Interviewer: The target is a DUF982 domain-containing protein from Chelativorans: MKEKRWSEKVSVQGEGDIIFDIVSVRQAAEFLILHWPEAHSGSWKHVHAQTACLDVLEGKRDAEDARRAFLEAAEEAGILSS

The starting design is an antibody Fv, with heavy (HC) and light (LC) chains each numbered sequentially: VH: QVQLVQSGAEVKKPGSSVKVSCKASGYSISSLLIHWVRQAPGQGLEWMGWISAGPDSTQYNEKFKGRVTITADKSTSTAYMELSSLRSEDTAVYYCARRRAYNGYWGQGTTVTVSS VL: DIQMTQSPSSLSASVGDRVTITCKASQNIYSLLAWYQQKPGKAPKSLISSASTLQSGVPSRFSGSGSGTDFTLTISSLQPEDFATYFCQQVLTYPYTFGQGTKVEIK

Predicted structure:
């Protein structure tokens, strides 16, 4: 309930080089808020990804839109794994 | 490892401004996101905003819009919170805190008293 | 703004008691809730993130649970150092609002 899964996982590097496999908008929102690299927190892409995730969770936006926003923010922060 | 050391207590008149400093040690402030939170005497906590000095961005609680300015000086590794048009209800302890609830690093607090 | 309402506002308890504090959000915040402890004259200290994740150095007698709108902080066996005020905070969306606090006092 409230997972809003997306089509393909996104693997990202968190603190301590721990790899997170993100498969849903809820997981993405939690990672953006709780685990984002501090040096890149608050960038426009980071905030935009958070907003996109919240919009999906409210039923206003497609999960794949949030996935795309998440990927763009993760690329900017240099945390994509793969 | 990171310490946040805040400036000393201040007594201010209504209508004036206060600028509280928060010096980070152990890390460059460019790698930190610093929150500001206040607490009126005998009351709860109120989030004021944050600054991320790396991307040079801020977010504010709309309650304080137009009166609060949060800045950072990278050369001195110091964040600042300035609150203008002070009123008696702005009397509070002002805290800076590193990063969301997760890491728990808070400055010692700065008491600001607004009185005639 | 998301309002956070804590219950009770205060409680009296003895050492060894099980203490339960609740926090209700005015809308779904998923698991994006933090708990803090504050002793008089001190800055708050983080206890729990993401509703249930214990912070480093926090004793295992503290636990958090809940999701959605209803959250609980539990102290399984109250110790003398646990007499403090406890706050919840939602971290889903701006402004990051706190509950009004729950004061835990010695009986």
């Amino acid at each position: 309930m409230k997972e809003k899964r997306w089509s393909e996982k996104v693997s990202v590097q968190g603190e301590g080089d721990i790899i997170f496999d993100i498969v849903s908008v809820r997981q993405a929102a939690e990672f953006l808020i709780l685990h984002w690299p501090e040096a890149h927190s608050g960038s426009w892409k980071h905030v935009h990804a958070q907003t996109a995730c919240l919009d999906v969770l409210e039923g206003k936006r497609d999960a794949e839109d949030a996935r795309r926003a998440f990927l763009e923010a993760a690329e900017e922060a240099g945390i994509l794994s793969s | 490892q990171v310490q946040l050391v805040q400036s000393g207590a201040e007594v201010k008149k209504p209508g004036s401004s206060v600028k509280v400093s928060c010096k980070a040690s152990g890390y460059s402030i460019s790698s930190l996101l610093i929150h500001w939170v206040r607490q009126a005497p005998g009351q709860g906590l109120e989030w004021m905003g944050w600054i991320s000095a790396g991307p040079d961005s801020t977010q504010y609680n709309e309650k304080f819009k137009g009166r609060v300015t949060i800045t950072a000086d990278k050369s001195t590794s110091t964040a600042y919170m300035e609150l203008s048009s002070l009123r008696s209800e702005d009397t509070a302890v002002y805290y800076c805190a590193r990063r969301r609830a997760y890491n728990g690093y808070w400055g010692q607090g700065t008491t600001v008293t607004v009185s005639s | 703004d998301i309002q956070m309402t804590q219950s009770p506002s205060s409680l009296s308890a003895s050492v060894g008691d099980r203490v339960t504090i609740t926090c209700k959000a005015s809308q779904n915040i998923y698991s994006l809730l933090a708990w803090y402890q504050q002793k008089p004259g001190k800055a708050p200290k983080s206890l729990i993130s993401s509703a249930s994740t214990l912070q480093s150095g926090v004793p295992s007698r503290f636990s958090g649970s809940g999701s959605g709108t209803d959250f609980t902080l539990t102290i399984s066996s109250l110790q003398p150092e646990d007499f403090a005020t406890y706050f919840c905070q939602q971290v889903l969306t701006y402004p990051y609002t706190f509950g009004q606090g729950t004061k835990v006092e010695i009986k």

How does it sit?

Designer: The heavy chain holds a target loop. HC R98 forms a salt bridge with target E38, HC L33 hydrogen-bonds to that glutamate through its backbone, and HC S52 and HC S57 bond to the backbone of target S41 and G42. The light chain covers a helical surface, with LC L32 against target E30, I33 and L34, LC L92 against target L54, and LC Y30 against target L57. All structures and changes in binding here are computed, not measured.

Interviewer: Does HC Y102F make this binder stickier?

Designer: No, it is predicted to be about equally sticky. The CDR-H3 tyrosine hydrogen-bonds to target H35 and rests against it. Phenylalanine lacks the hydroxyl and holds no lasting contact, so that interaction seems dispensable. The starting design stays.

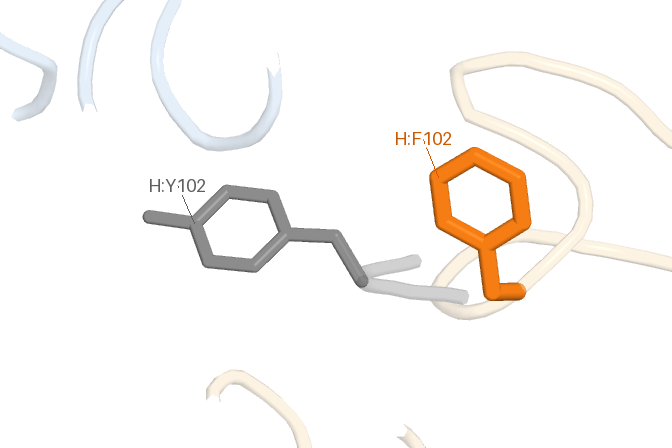
HC Y102F, with the old binder overlaid on the new pose and no target residue near enough to draw; close-ups show old side chains gray, new ones orange and target residues blue. Only one of the repeated predictions is pictured each time, with dashes for its possible hydrogen bonds; the text follows the consensus of the predictions, so the two can differ.

Interviewer: A variant with HC L32I, LC S50M and LC L92F binds about as well as the starting design. True or false?

Designer: False; predicted binding is far worse. These positions lie by target E38, L34 and L54 respectively, and the variant has no reliable pose. Crowding is possible, but no single substitution can be blamed.

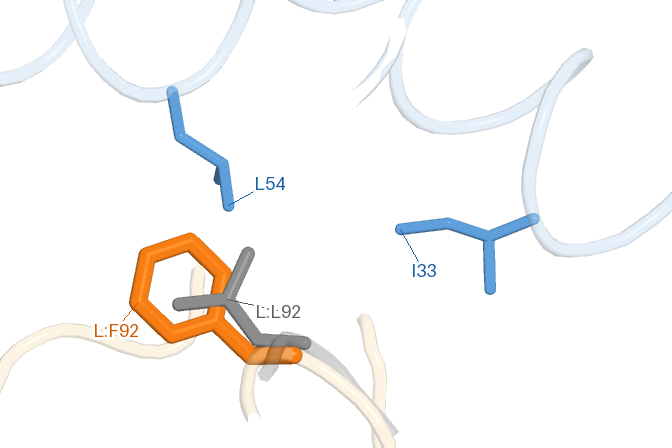
LC L92F near target I33 and L54, with the variant overlaid on the earlier pose.

Interviewer: Is the LC S50H variant a stronger binder?

Designer: No, it is predicted to be far weaker. The CDR-L2 serine only grazes target L34, yet histidine leaves the model without a dependable pose. There may be little room here, which would also fit the methionine trial.

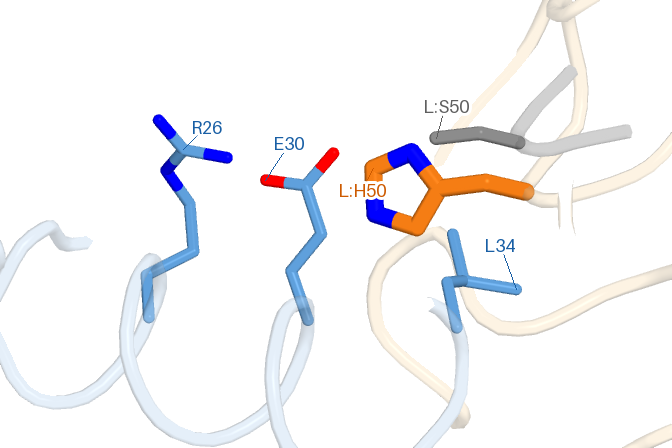
LC S50H with target R26, E30 and L34.

Interviewer: Should HC S57N go into the affinity-maturation round?

Designer: Yes; it seems to boost predicted binding greatly, giving the best design so far. Asparagine keeps serine's hydrogen bond to the backbone of target G42, and HC S52 now also lies against that glycine. The longer, neutral amide may seat CDR-H2 better on the target loop.

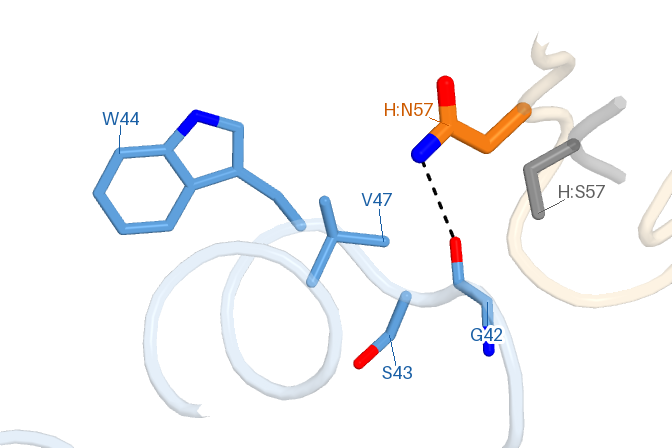
HC S57N with target G42, S43, W44 and V47.

Interviewer: HC N57H, LC L32T and LC V91A together: keep or toss?

Designer: Toss; predicted binding worsens. Histidine keeps the bond to target G42 and reaches target V47, but HC P55 loses its contact with the glycine. Threonine retains target I33 and L34 while giving up packing against target E30, which gains a bond to the LC S31 backbone. Alanine, like valine, just brushes target I33. The individual effects can't be separated.

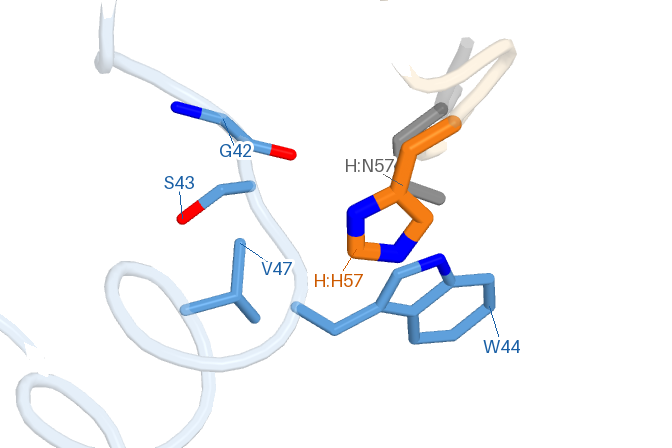
HC N57H with target G42, S43, W44 and V47.

Interviewer: Does HC S31G make it stickier?

Designer: No, less sticky, by prediction. Both residues only skim target E38 and A39, but HC R98 stops packing against the glutamate. Glycine may loosen CDR-H1 and disturb its surroundings.

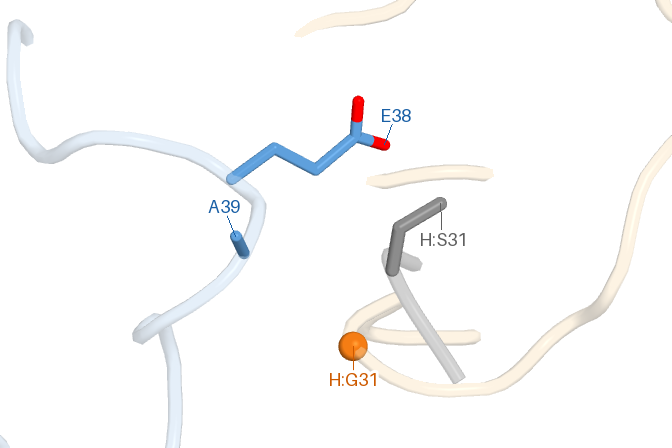
HC S31G with target E38 and A39.

Interviewer: The LC T93I variant and the best design so far bind about equally. True or false?

Designer: True, as modelled. Isoleucine turns a glancing CDR-L3 contact with target L54 into hydrophobic packing, but without evident benefit, so threonine stays.

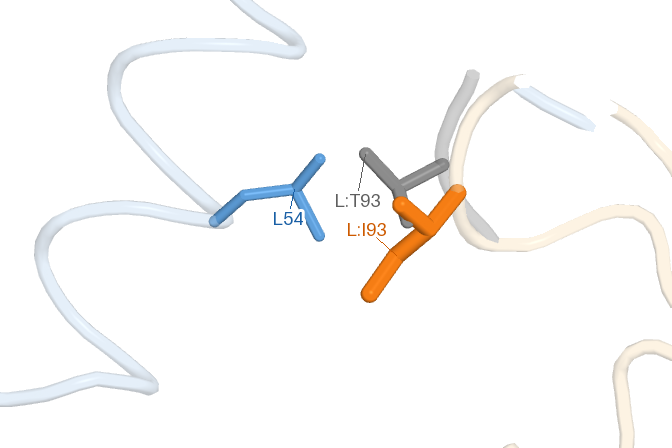
LC T93I with target L54.

Interviewer: Is the HC Y102S variant a stronger binder?

Designer: No, it is expected to bind about as well. In the best design so far, the tyrosine leans on target E15, while serine makes no stable contact. As with phenylalanine, losing the contact seems to cost little. Tyrosine stays.

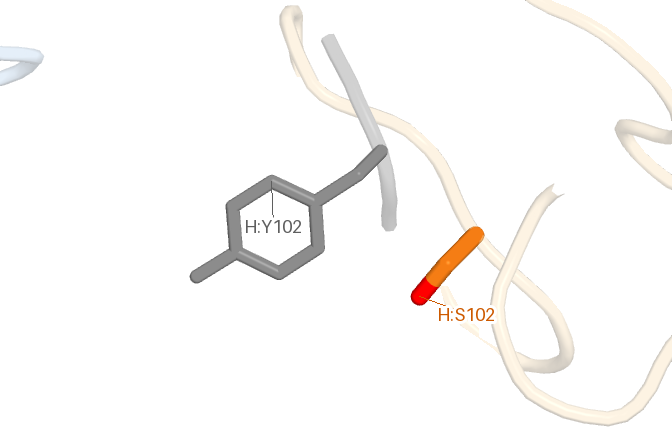
HC Y102S, with the old binder overlaid on the new pose and no target residue near enough to draw.

Interviewer: Should HC S30L go into the maturation round?

Designer: It's optional; predicted binding seems unaffected, and it isn't carried forward. Leucine is as marginal to target A39 as serine, so the added hydrophobic bulk apparently finds nothing to fill.

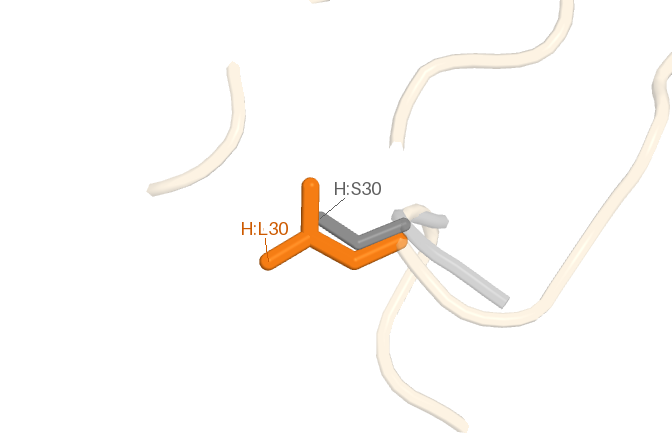
HC S30L, with no target residue near enough to draw.

Interviewer: HC L32M, HC N57K and HC R99F: keep or toss?

Designer: Toss; predicted binding worsens sharply. Methionine loosens leucine's contact with target E38, and phenylalanine loses arginine's faint contacts with target I33 and E38. Lysine touches target G42 without the hydrogen bond. HC S52 and HC P55 also leave that glycine, gaining contacts with target E38 and H40. A disrupted grip on the loop is plausible, though no one substitution is isolated.

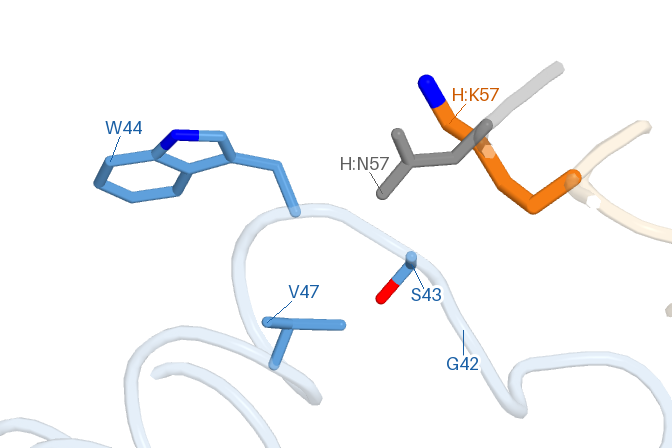
HC N57K with target G42, S43, W44 and V47.

Interviewer: Does LC V91I make it stickier?

Designer: Yes, it is predicted to be stickier and becomes the best design so far. Valine hardly reaches target I33, whereas isoleucine packs against it. One extra carbon in CDR-L3 probably closes a small hydrophobic gap.

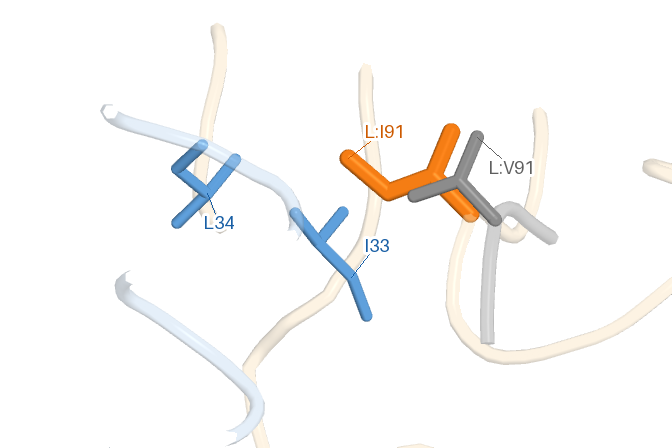
LC V91I with target I33 and L34.

Interviewer: LC Y30V leaves binding about the same. True or false?

Designer: True, in the predictions. The CDR-L1 tyrosine contacts target R26 and L57. Valine keeps only the arginine contact, while LC T93 settles against target L54. The ring seems unnecessary, but this variant isn't adopted.

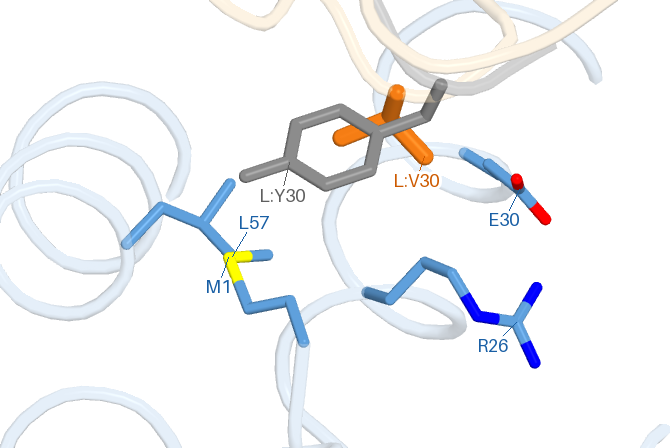
LC Y30V with target M1, R26, E30 and L57.

Interviewer: Is a variant with HC S31G, HC P55N and LC Y30V a stronger binder?

Designer: No, it is modelled as weaker. Asparagine keeps proline's contacts with target G42 and S43 and adds a bond to the backbone of target S41. Valine contacts target R26 and L57. But HC R98 again stops packing against target E38, as with HC S31G alone, making the glycine the likeliest cause.

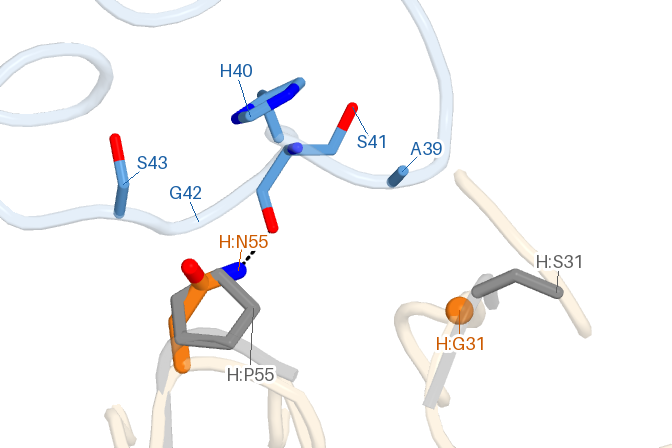
HC P55N and HC S31G with target A39, H40, S41, G42 and S43.

Interviewer: Should HC N57D go into the maturation round?

Designer: No; it seems to undermine predicted binding severely, and no credible pose emerges. Aspartate resembles asparagine in size but is negatively charged, and its side chain cannot donate a hydrogen bond. The backbone at target G42 probably needs a donor, or tolerates that charge poorly.

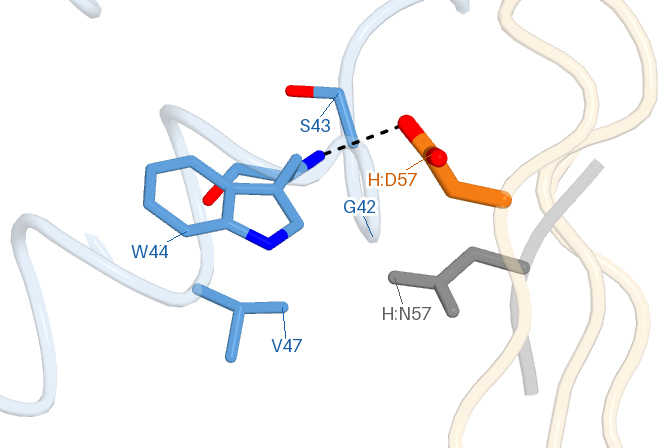
HC N57D with target G42, S43, W44 and V47.

Interviewer: LC Q55Y: keep or toss?

Designer: Either; predicted binding is essentially unchanged. Neither residue at this CDR-L2 position holds a contact with the target, and the best design so far stands.

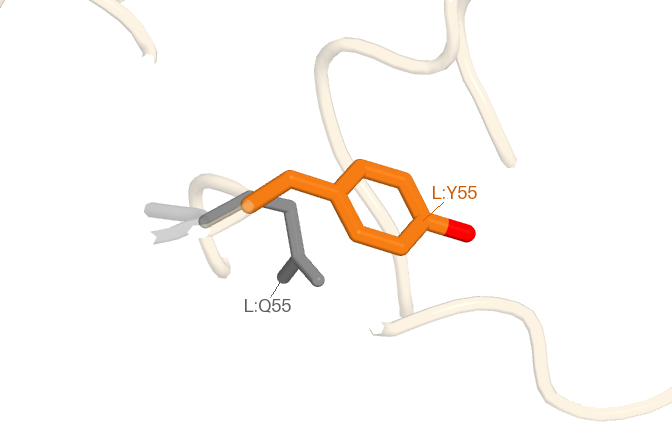
LC Q55Y, with no target residue near enough to draw.

Interviewer: Does HC S52L make it stickier?

Designer: No, far less sticky in the model, with no trustworthy pose. Serine bonds to the backbone of target S41 and nestles against target G42. Leucine cannot make that side-chain bond and is probably too bulky.

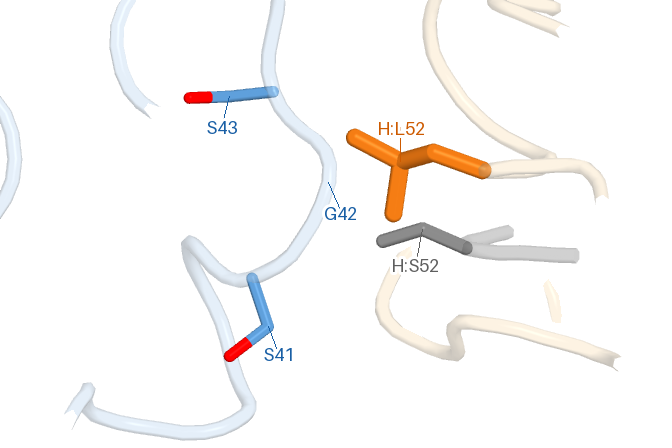
HC S52L with target S41, G42 and S43.

Interviewer: The LC Y96L variant binds about as well as the best design so far. True or false?

Designer: True, by prediction. Leucine loses tyrosine's slight contact with target Q50, and HC P55 picks up target H40. Neither shift seems to matter much, so tyrosine stays.

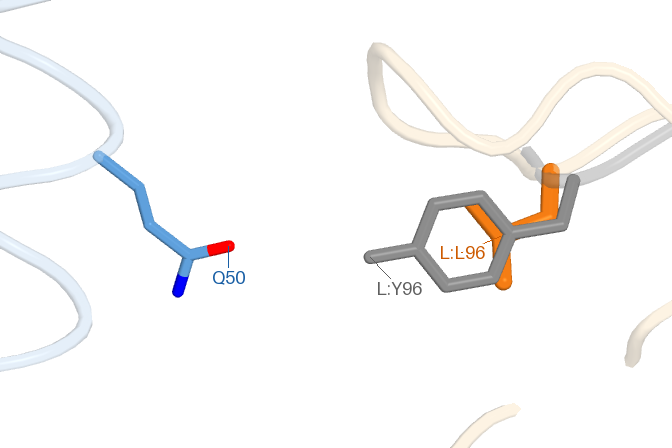
LC Y96L with target Q50.

Interviewer: Is a variant with HC P55N, LC Y30V and LC Q55Y a stronger binder?

Designer: Yes, it is predicted to be stronger, and all three are carried forward. Proline's packing against target G42 and S43 gives way to asparagine's hydrogen bonds with the backbone of target A39 and S41. HC S52 moves its bond from target S41 to the backbone of target E38. Valine keeps target R26 and L57, and the new tyrosine stays clear of the target. Both LC substitutions are about neutral alone, which points to the asparagine, but it is never tried by itself.

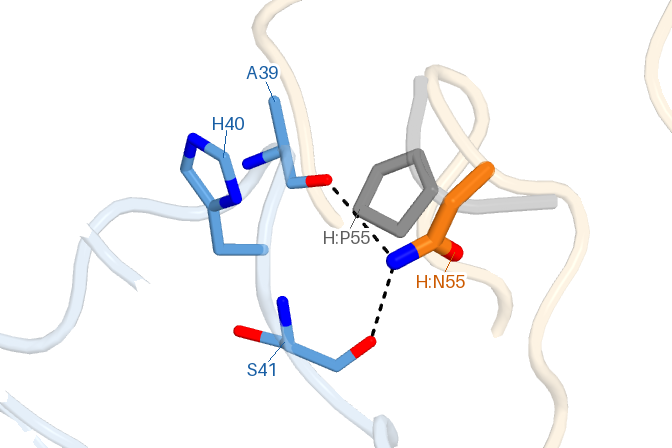
HC P55N with target A39, H40 and S41, with the old binder overlaid on the new pose.

Interviewer: Which design is best overall?

Designer: That one, carrying HC P55N, HC S57N, LC Y30V, LC Q55Y and LC V91I. Its interface is confidently modelled, and its predicted binding is far better than at the start.

Its sequences are: VH: QVQLVQSGAEVKKPGSSVKVSCKASGYSISSLLIHWVRQAPGQGLEWMGWISAGNDNTQYNEKFKGRVTITADKSTSTAYMELSSLRSEDTAVYYCARRRAYNGYWGQGTTVTVSS VL: DIQMTQSPSSLSASVGDRVTITCKASQNIVSLLAWYQQKPGKAPKSLISSASTLYSGVPSRFSGSGSGTDFTLTISSLQPEDFATYFCQQILTYPYTFGQGTKVEIK

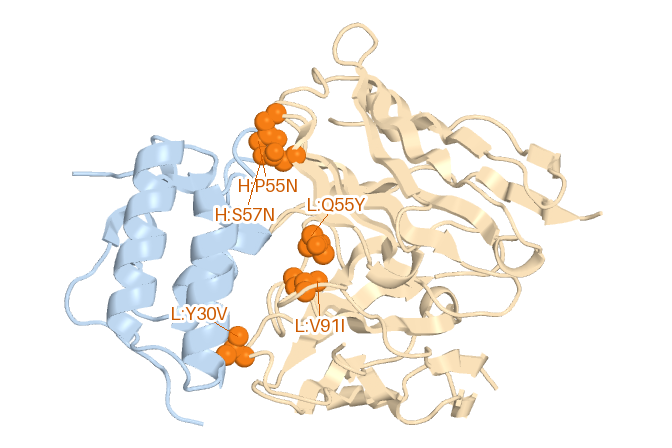
The final complex, with the target pale blue, the binder pale orange and side chains that differ from the start as orange spheres.

Interviewer: What does this target want from a binder?

Designer: The predictions favor compact, neutral hydrogen-bond donors along the target loop from E38 to G42: serine at HC 52, asparagine at HC 57 and, less certainly, asparagine at HC 55. In the final model, HC R98 and HC R100 supply positive charge for target E15 and E38. The helical surface suits aliphatic side chains, with LC L32 against target I33, LC I91 against target I33 and L34, and LC L92 against target L54 and L57. The small, polar LC S31 and LC S50 bond to target E30.

The predictions argue against bulk at HC 52 or LC 50, aspartate at HC 57 and glycine at HC 31. The substitutions tried singly at HC 30, HC 102, LC 30, LC 55, LC 93 and LC 96 make little difference to predicted binding.